Engineer: The target is a DUF1264 domain-containing protein from leotiomyceta: MADPDYKPFKSIHEFLTAVHIYADEAKQGVTRYVEATHYCAHVLEHWLIRWELEDLRQCLIYDSHEQDAKLIGVEYMVSKEIYDSFEPEEQKLWHSHEFEVKSGMLILPKPAGYTDEEWETAELHAMEEIIHLYGKTWHFWQVDAGHEYPLGHPVLMGSAINADQLDLSEAMAKRNALFGVDHENKAKARKGLQSHQIHPNANSWWHDK

The starting design is a 74-residue minibinder: MSDKEFLRSLGLDEVAEKPEALKKLMKIYYDFLVGNATEEDVDEAIEYYKDRDKEIVEGLKKIKEYLRKRFEGQ

Backbone model:
């Protein structure tokens, strides 16, 4: 059997889990959310460029981490410098990651061969970078709503930006059980990460203006 | 173990006391651990710094050797 060279997929190196909300439903109060498994790659080729000032990541989003998972969407993440260069209307399509990181909603599941201490330290450094990124997320297949096929237009997705918007214990229960983690312990570990000023155009679906 | 203690364990005592060098070396180490960097990225960084900063090159080589041993047989 041939083993085709799937080069772009070989650049995928980041595995993270998150919870997405429908941006157009945010002002009505969050009544549903989507567990979203991200497989990300850096778009900029050199680690040195990524380290200097610019970070641009591309993510495939699946409805689970299983081999038969369905591709439900995509996300691009950009550093502040890139985000600040966008026109205001474009900026309004993007969400921040501060709450997702600080609350323990966002994790990088531990791969085999790592100790817990080793991985928690490495994950914390990854979160120190991610907390400053802006993301733009489109979903194409509402598997969560029972859709058998990827129907309709792309749907803009966002994230919760504070604890009042989502019952975190309920939303995290399945993820915590699946990966053997506790979002409260992650939040404690991340308490010291630098908070930052979020651009006023980000998370626009939460702002009533 | 602190970032400085880690570098000292690799014999990089002087580099560990230089804030910018410490930051660079620890970033690629943690990026490798979480999958944000590959062995090829480390090699490209070594080549880039070859004519720019020999202490960073030494640090990158020590980190690369450590990572190979840590994940040997994986």
């Amino acid at each position: 059997m041939a083993d085709p060279d799937y080069k772009p997929f070989k650049s995928i190196h980041e595995f993270l889990t998150a919870v997405h909300i429908y941006a157009d439903e945010a002002k009505q109060g969050v009544t549903r959310y989507v567990e979203a498994t991200h497989y990300c790659a850096h778009v900029l080729e050199h680690w040195l460029i990524r380290w200097e000032l610019e970070d641009l990541r591309q993510c495939l989003i699946y409805d689970s981490h299983e081999q038969d998972a369905k591709l439900i969407g995509v996300e691009y993440m950009v550093s502040k410098e890139i985000y600040d260069s966008f026109e205001p209307e474009e900026q309004k399509l993007w969400h921040s990651h501060e709450f997702e990181v600080k609350s323990g909603m966002l994790i990088l599941p531990k791969p085999a061969g790592y100790t817990d201490e080793e991985w928690e330290t490495a994950e914390l450094h990854a979160m120190e970078e991610i907390i400053h990124l802006y993301g733009k997320t489109w979903h194409f297949w509402q598997v969560d709503a029972g859709h058998e096929y990827p129907l309709g237009h792309p749907v803009l997705m966002g994230s919760a930006i504070n604890a009042d918007q989502l019952d975190l214990s309920e939303a995290m229960a399945k993820r915590n059980a699946l990966f053997g983690v506790d979002h409260e312990n992650k939040a404690k570990a991340r308490k010291g990460l630098q908070s930052h000023q979020i651009h006023p155009n980000a998370n626009s679906w939460w702002h009533d203006k | 173990m602190s970032d400085k203690e880690f570098l000292r364990s690799l014999g990089l005592d002087e580099v560990a006391e230089k804030p910018e060098a410490l930051k660079k070396l620890m970033k690629i180490y943690y990026d490798f651990l979480v999958g944000n960097a590959t062995e090829e990225d480390v090699d490209e960084a070594i080549e880039y710094y070859k004519d720019r900063d020999k202490e960073i090159v030494e640090g990158l080589k020590k980190i690369k050797e450590y990572l190979r041993k840590r994940f040997e047989g994986q």

How does it sit?

Analyst: The structures are computed, and every effect on binding is a prediction drawn from them, not a measurement. The binder's third helix lies across the target's Trp47 and Trp51 and the helix bearing Ala122, His125 and Glu129. The following loop reaches target His13, the fourth helix meets target His46, Trp47 and Leu48, and the fifth touches target Gly113, Tyr114 and Glu118.

Engineer: What happens with Lys27Leu and Phe71Ile in the binder?

Analyst: Lys27, in the third helix, rests on target Trp47 and Trp51 and forms a salt bridge with Glu129. Phe71, in the fifth, leans on target Tyr114. Computed binding goes down, and the starting design stays. The variant has no reliable placement, so losing the charge pair or the aromatic contact is only a possible cause.

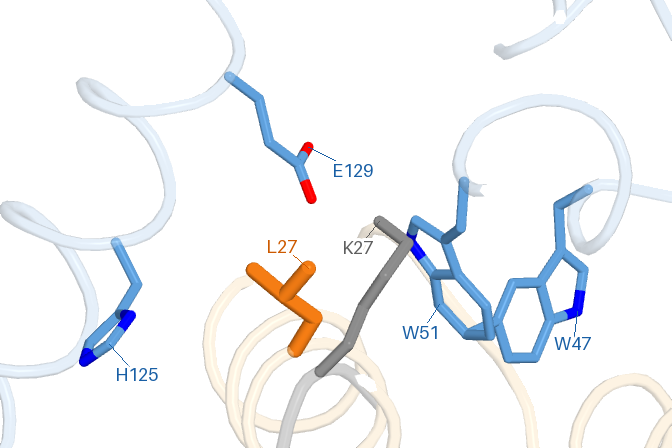
Lys27Leu near target Trp47, Trp51 and Glu129, with the old side chain gray, the new one orange and target residues blue. Here and below, any dashes link polar atoms that lie close in one sampled model; some don't hold up in repeat predictions, and the text doesn't count them.

Engineer: And Asn36His with Gly73Asn?

Analyst: Both sit in loops. Asn36 hydrogen-bonds to target His13 and, through a backbone bond, Arg50, while Gly73 has no lasting contact. Computed binding goes up, making this the running best. His36 lies against target His13, Glu14 and His42 and hydrogen-bonds to Glu14, while Asn73 stays free. The ring's broader fit may outweigh losses elsewhere, including binder Asp41's salt bridge to target Arg50, though neither mutation is tested alone.

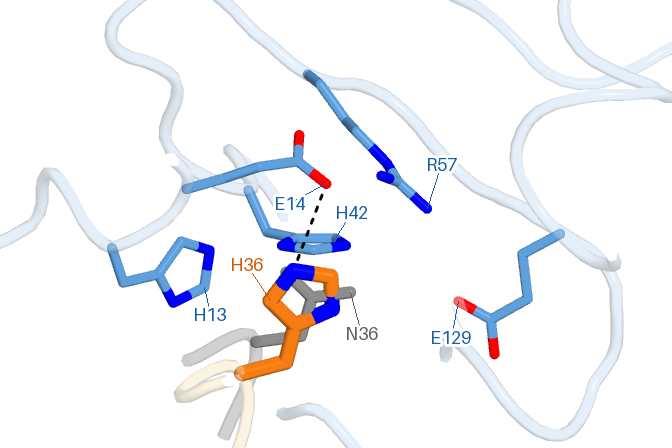
Asn36His beside target His13, Glu14 and His42.

Engineer: What about Asp3Tyr and Glu44Asp?

Analyst: Asp3, in the first helix, grazes target His125, and Glu44, in the fourth, hydrogen-bonds to target His46. Computed binding goes down sharply, and both are discarded. No dependable bound structure emerges. A shorter aspartate might fall short of His46, but the tyrosine could equally be responsible.

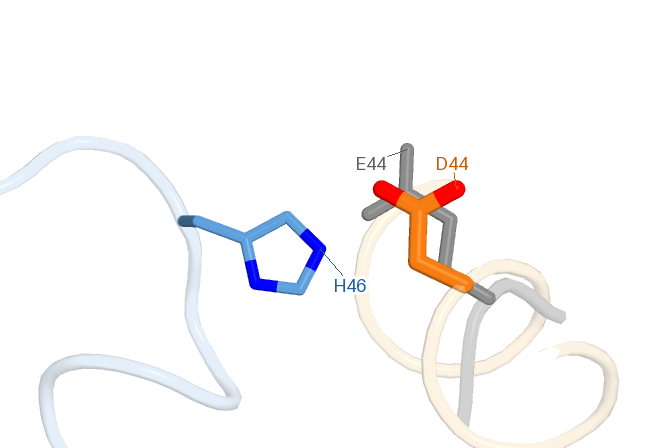
Glu44Asp beside target His46.

Engineer: How do Lys27Asn and Val57Tyr fare?

Analyst: Lys27 pairs with target Glu129, while Val57, in the fifth helix, makes no regular contact. Computed binding is essentially unchanged, so the running best stands. Asn27 settles against target His125, and binder Asp31 gains a hydrogen bond to that histidine. These contacts may offset the missing salt bridge.

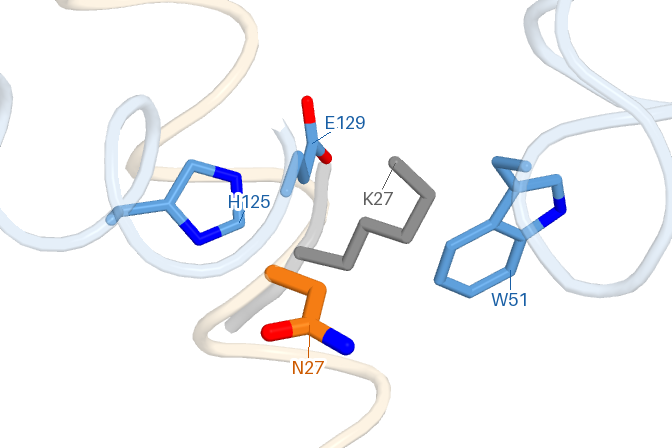
Lys27Asn near target Trp51, His125 and Glu129.

Engineer: What do Ile28Val and Asp31Phe do?

Analyst: Both are in the third helix, where Ile28 touches target Trp47 and Asp31 sits near the similarly negative target Glu129. Computed binding goes up, and both are carried forward. The binder shifts, with Val28 meeting target Leu48 and Phe31 nestling among target Trp47, Leu48, Trp51 and Glu129. Binder Lys23 and Lys27 gain salt bridges to target Glu52 and Glu128, respectively, although binder His36 loses its hydrogen bond. Trading a repelled charge for a ring beside a hydrophobic patch plausibly helps, but this pair cannot separate the contributions.

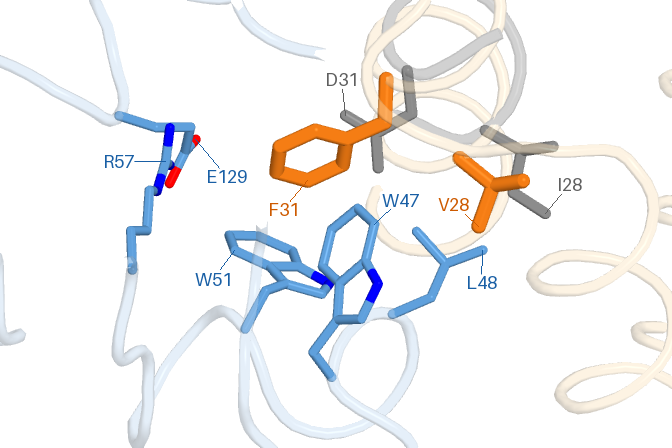
Asp31Phe and Ile28Val near target Trp47, Leu48, Trp51 and Glu129.

Engineer: And Tyr30Asn with Gln74Tyr?

Analyst: Tyr30, in the third helix, lies against target His125, and the terminal Gln74 brushes target Gly113. Here computed binding goes down, so neither is kept. Asn30 still touches His125 and adds a hydrogen bond, while Tyr74 rests on Gly113. A small amide may be a poor substitute for a broad ring, though the terminal mutation could contribute.

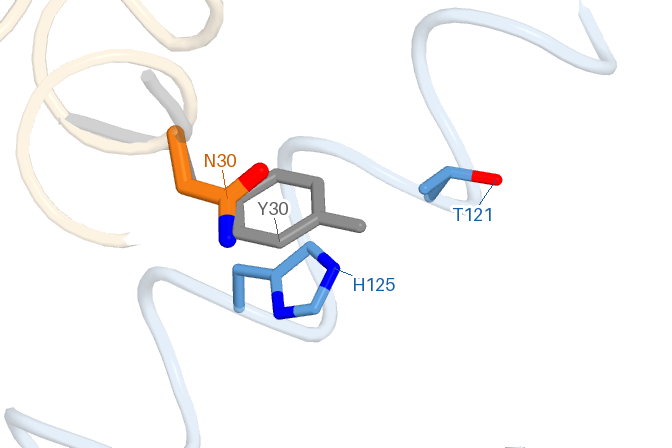
Tyr30Asn beside target Thr121 and His125.

Engineer: What about Tyr30Lys alone?

Analyst: This replaces the same ring against target His125. Computed binding goes down steeply, and tyrosine stays. Lys30 still reaches the histidine, suggesting that an aromatic face suits it better than a flexible, charged chain. Binder Glu20 also comes near target Glu52, possibly adding repulsion.

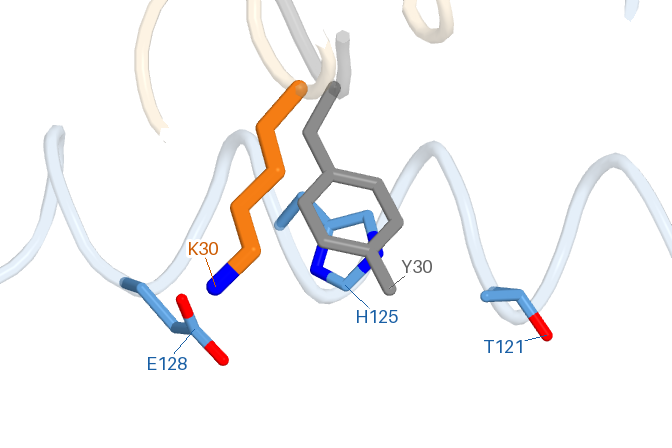
Tyr30Lys near target Thr121, His125 and Glu128.

Engineer: How does Val42Ile fare?

Analyst: Val42, in the fourth helix, only skims target Leu48. Computed binding goes down by a wide margin, so valine remains. Ile42 has the same faint contact, which leaves the result unexplained.

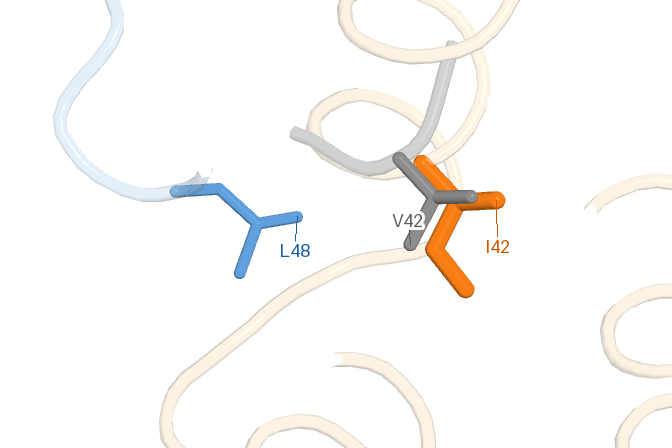
Val42Ile beside target Leu48.

Engineer: And Ala45Val?

Analyst: Ala45, on the same helix, just reaches target Ile49. With valine, computed binding goes up, and this becomes the running best. Val45 fits against both Leu48 and Ile49 of the target. Its extra methyl groups probably fill space beside these hydrophobic side chains that alanine leaves open.

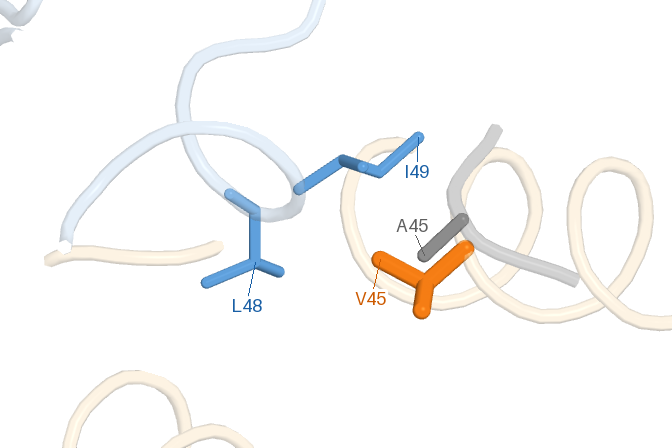
Ala45Val beside target Leu48 and Ile49.

Engineer: What comes of Lys27His with Arg70Phe?

Analyst: Lys27 now lies along target Trp51 and pairs with Glu128 and Glu129. Arg70, in the fifth helix, hydrogen-bonds to the target's Gly113 backbone and pairs with Glu118. Computed binding goes far down, and the variant is dropped. His27 keeps Trp51 and hydrogen-bonds to Glu129, while Phe70 merely rests against Glu118. Removing positive charges from both acidic sites is a likely cause.

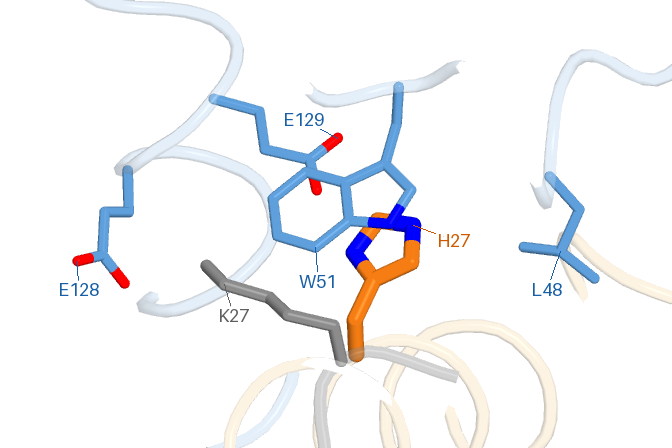
Lys27His near target Trp51, Glu128 and Glu129.

Engineer: What does Phe31Asp do?

Analyst: It restores the starting residue where Phe31 contacts target Trp47, Leu48, Trp51 and Glu129. Computed binding goes down sharply, so phenylalanine is retained. Asp31 still touches Trp47 and Leu48, but loses Trp51 and puts negative charge near Glu129 again. This isolates position 31 as important, probably through both repulsion and reduced hydrophobic contact.

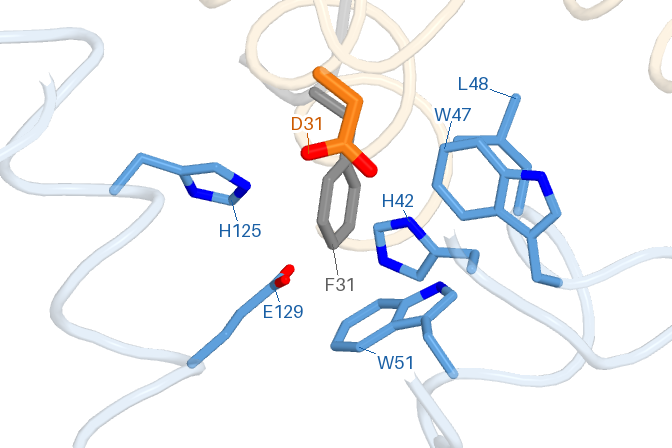
Phe31Asp among target Trp47, Leu48, Trp51 and Glu129.

Engineer: And Phe31Thr with Asp41Val?

Analyst: Phe31 occupies that same patch, and Asp41, in the fourth helix, touches target Trp47. Computed binding holds about level, leaving the running best in place. Thr31 and Val41 each contact target Trp47 and Leu48. Either a neutral residue suffices at position 31, or the valine makes up for the missing ring.

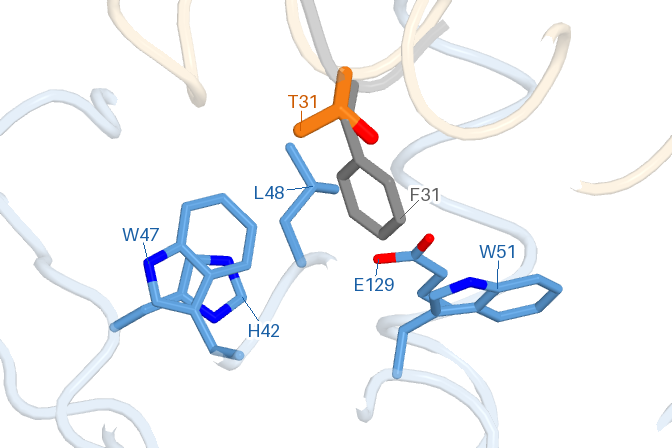
Phe31Thr among target Trp47, Leu48, Trp51 and Glu129.

Engineer: How about Lys27His with Tyr30Arg?

Analyst: Lys27 engages target Trp51, Glu128 and Glu129, and Tyr30 covers target Thr121 and His125. The pair sends computed binding far down and is set aside. His27 trades its salt bridges for hydrogen bonds to His125 and Glu129, while Arg30 keeps His125 but loses Thr121. Both may hurt, and the result echoes that of lysine at position 30.

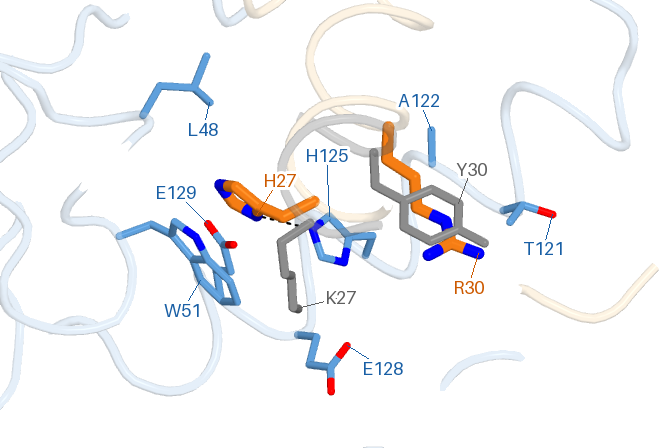
Lys27His and Tyr30Arg near target Trp51, Thr121, His125 and Glu129.

Engineer: What happens with Glu5Asp?

Analyst: Glu5, in the first helix, has no persistent contact with the target. Computed binding stays about the same, and the mutation is not adopted. Asp5 makes no contact either, so shortening this side chain while keeping its charge probably matters little.

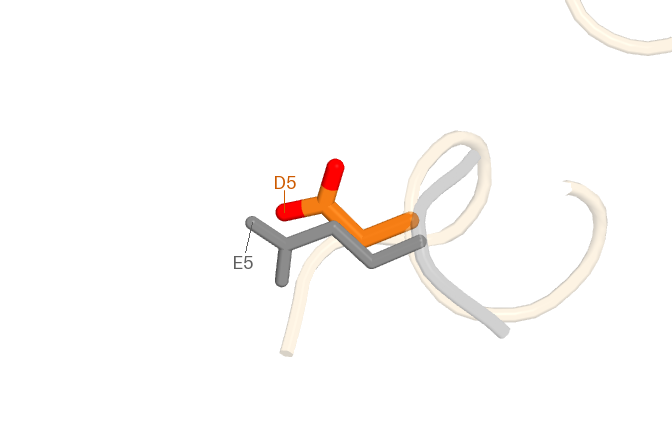
Glu5Asp, with no target residue near enough to draw.

Engineer: And Leu33Gln with Glu44Ser?

Analyst: Leu33, in the third helix, sits against target Tyr114 and Ala122, with a backbone hydrogen bond to Tyr114. Glu44 touches and hydrogen-bonds to target His46. Computed binding goes down heavily, and neither is kept. The variant cannot be placed with confidence. A polar side chain may suit the leucine's site poorly, or serine may be too short for His46.

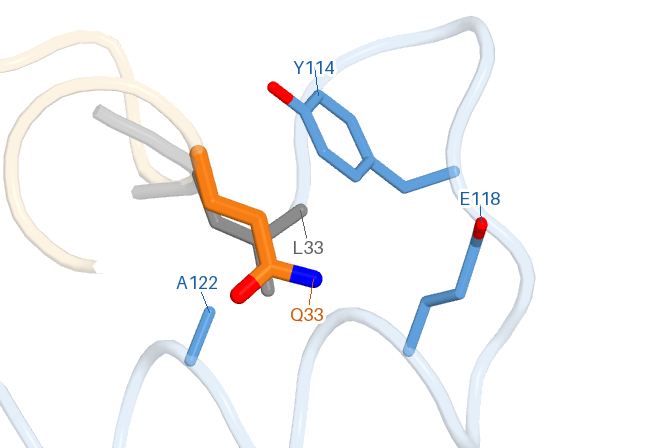
Leu33Gln near target Tyr114, Glu118 and Ala122.

Engineer: What about Leu33Tyr with Val42Lys?

Analyst: Leu33 has those same contacts with target Tyr114 and Ala122, and Val42 grazes target Leu48. Computed binding again goes far down, so the running best stands. Tyr33 preserves the leucine's contacts, but Lys42 finds no stable partner. The binder shifts, losing salt bridges to target Glu52 and Glu128. Added bulk at either position might force that movement.

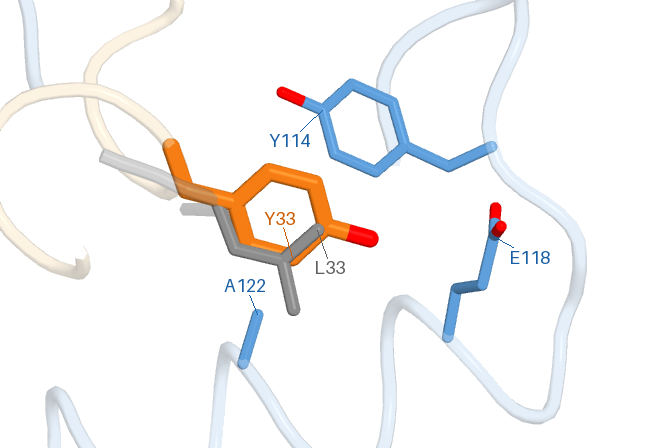
Leu33Tyr near target Tyr114, Glu118 and Ala122.

Engineer: Which design comes out best overall?

Analyst: The one carrying Ile28Val, Asp31Phe, Asn36His, Ala45Val and Gly73Asn: MSDKEFLRSLGLDEVAEKPEALKKLMKVYYFFLVGHATEEDVDEVIEYYKDRDKEIVEGLKKIKEYLRKRFENQ

Its computed binding is far above that of the start, and its interface is predicted with confidence.

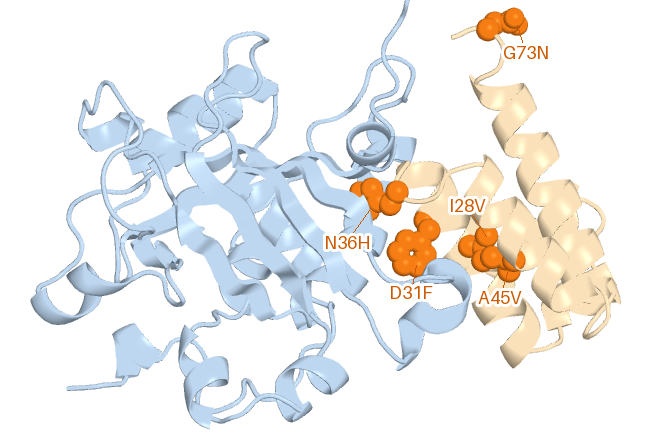
The whole final complex, with the target pale blue, the binder pale orange and side chains that differ from the start as orange spheres.

Engineer: So what does this target want from a binder?

Analyst: The predictions favor hydrophobic cover for the target's Trp47, Leu48, Ile49 and Trp51. Binder Phe31 and Val45 have the clearest support, although Thr31 with Val41 does about as well. They also favor tyrosine at binder position 30, against target Thr121 and His125, and valine over isoleucine at position 42.

The evidence elsewhere comes from paired mutations and is less certain. It favors keeping binder Leu33 against target Tyr114 and Ala122, His36 beside target Glu14, and the long, acidic Glu44 at target His46. Positive side chains appear to suit the target's glutamates, with binder Arg70 at Glu118 and binder Lys27 at Glu128 and Glu129, though Asn27 is tolerated in an earlier variant.

The predictions disfavor aspartate at binder position 31 and positive charge at position 30. More tentatively, they argue against polar or bulkier replacements for Leu33, shortening Glu44, and removing the charges of Lys27 and Arg70 together.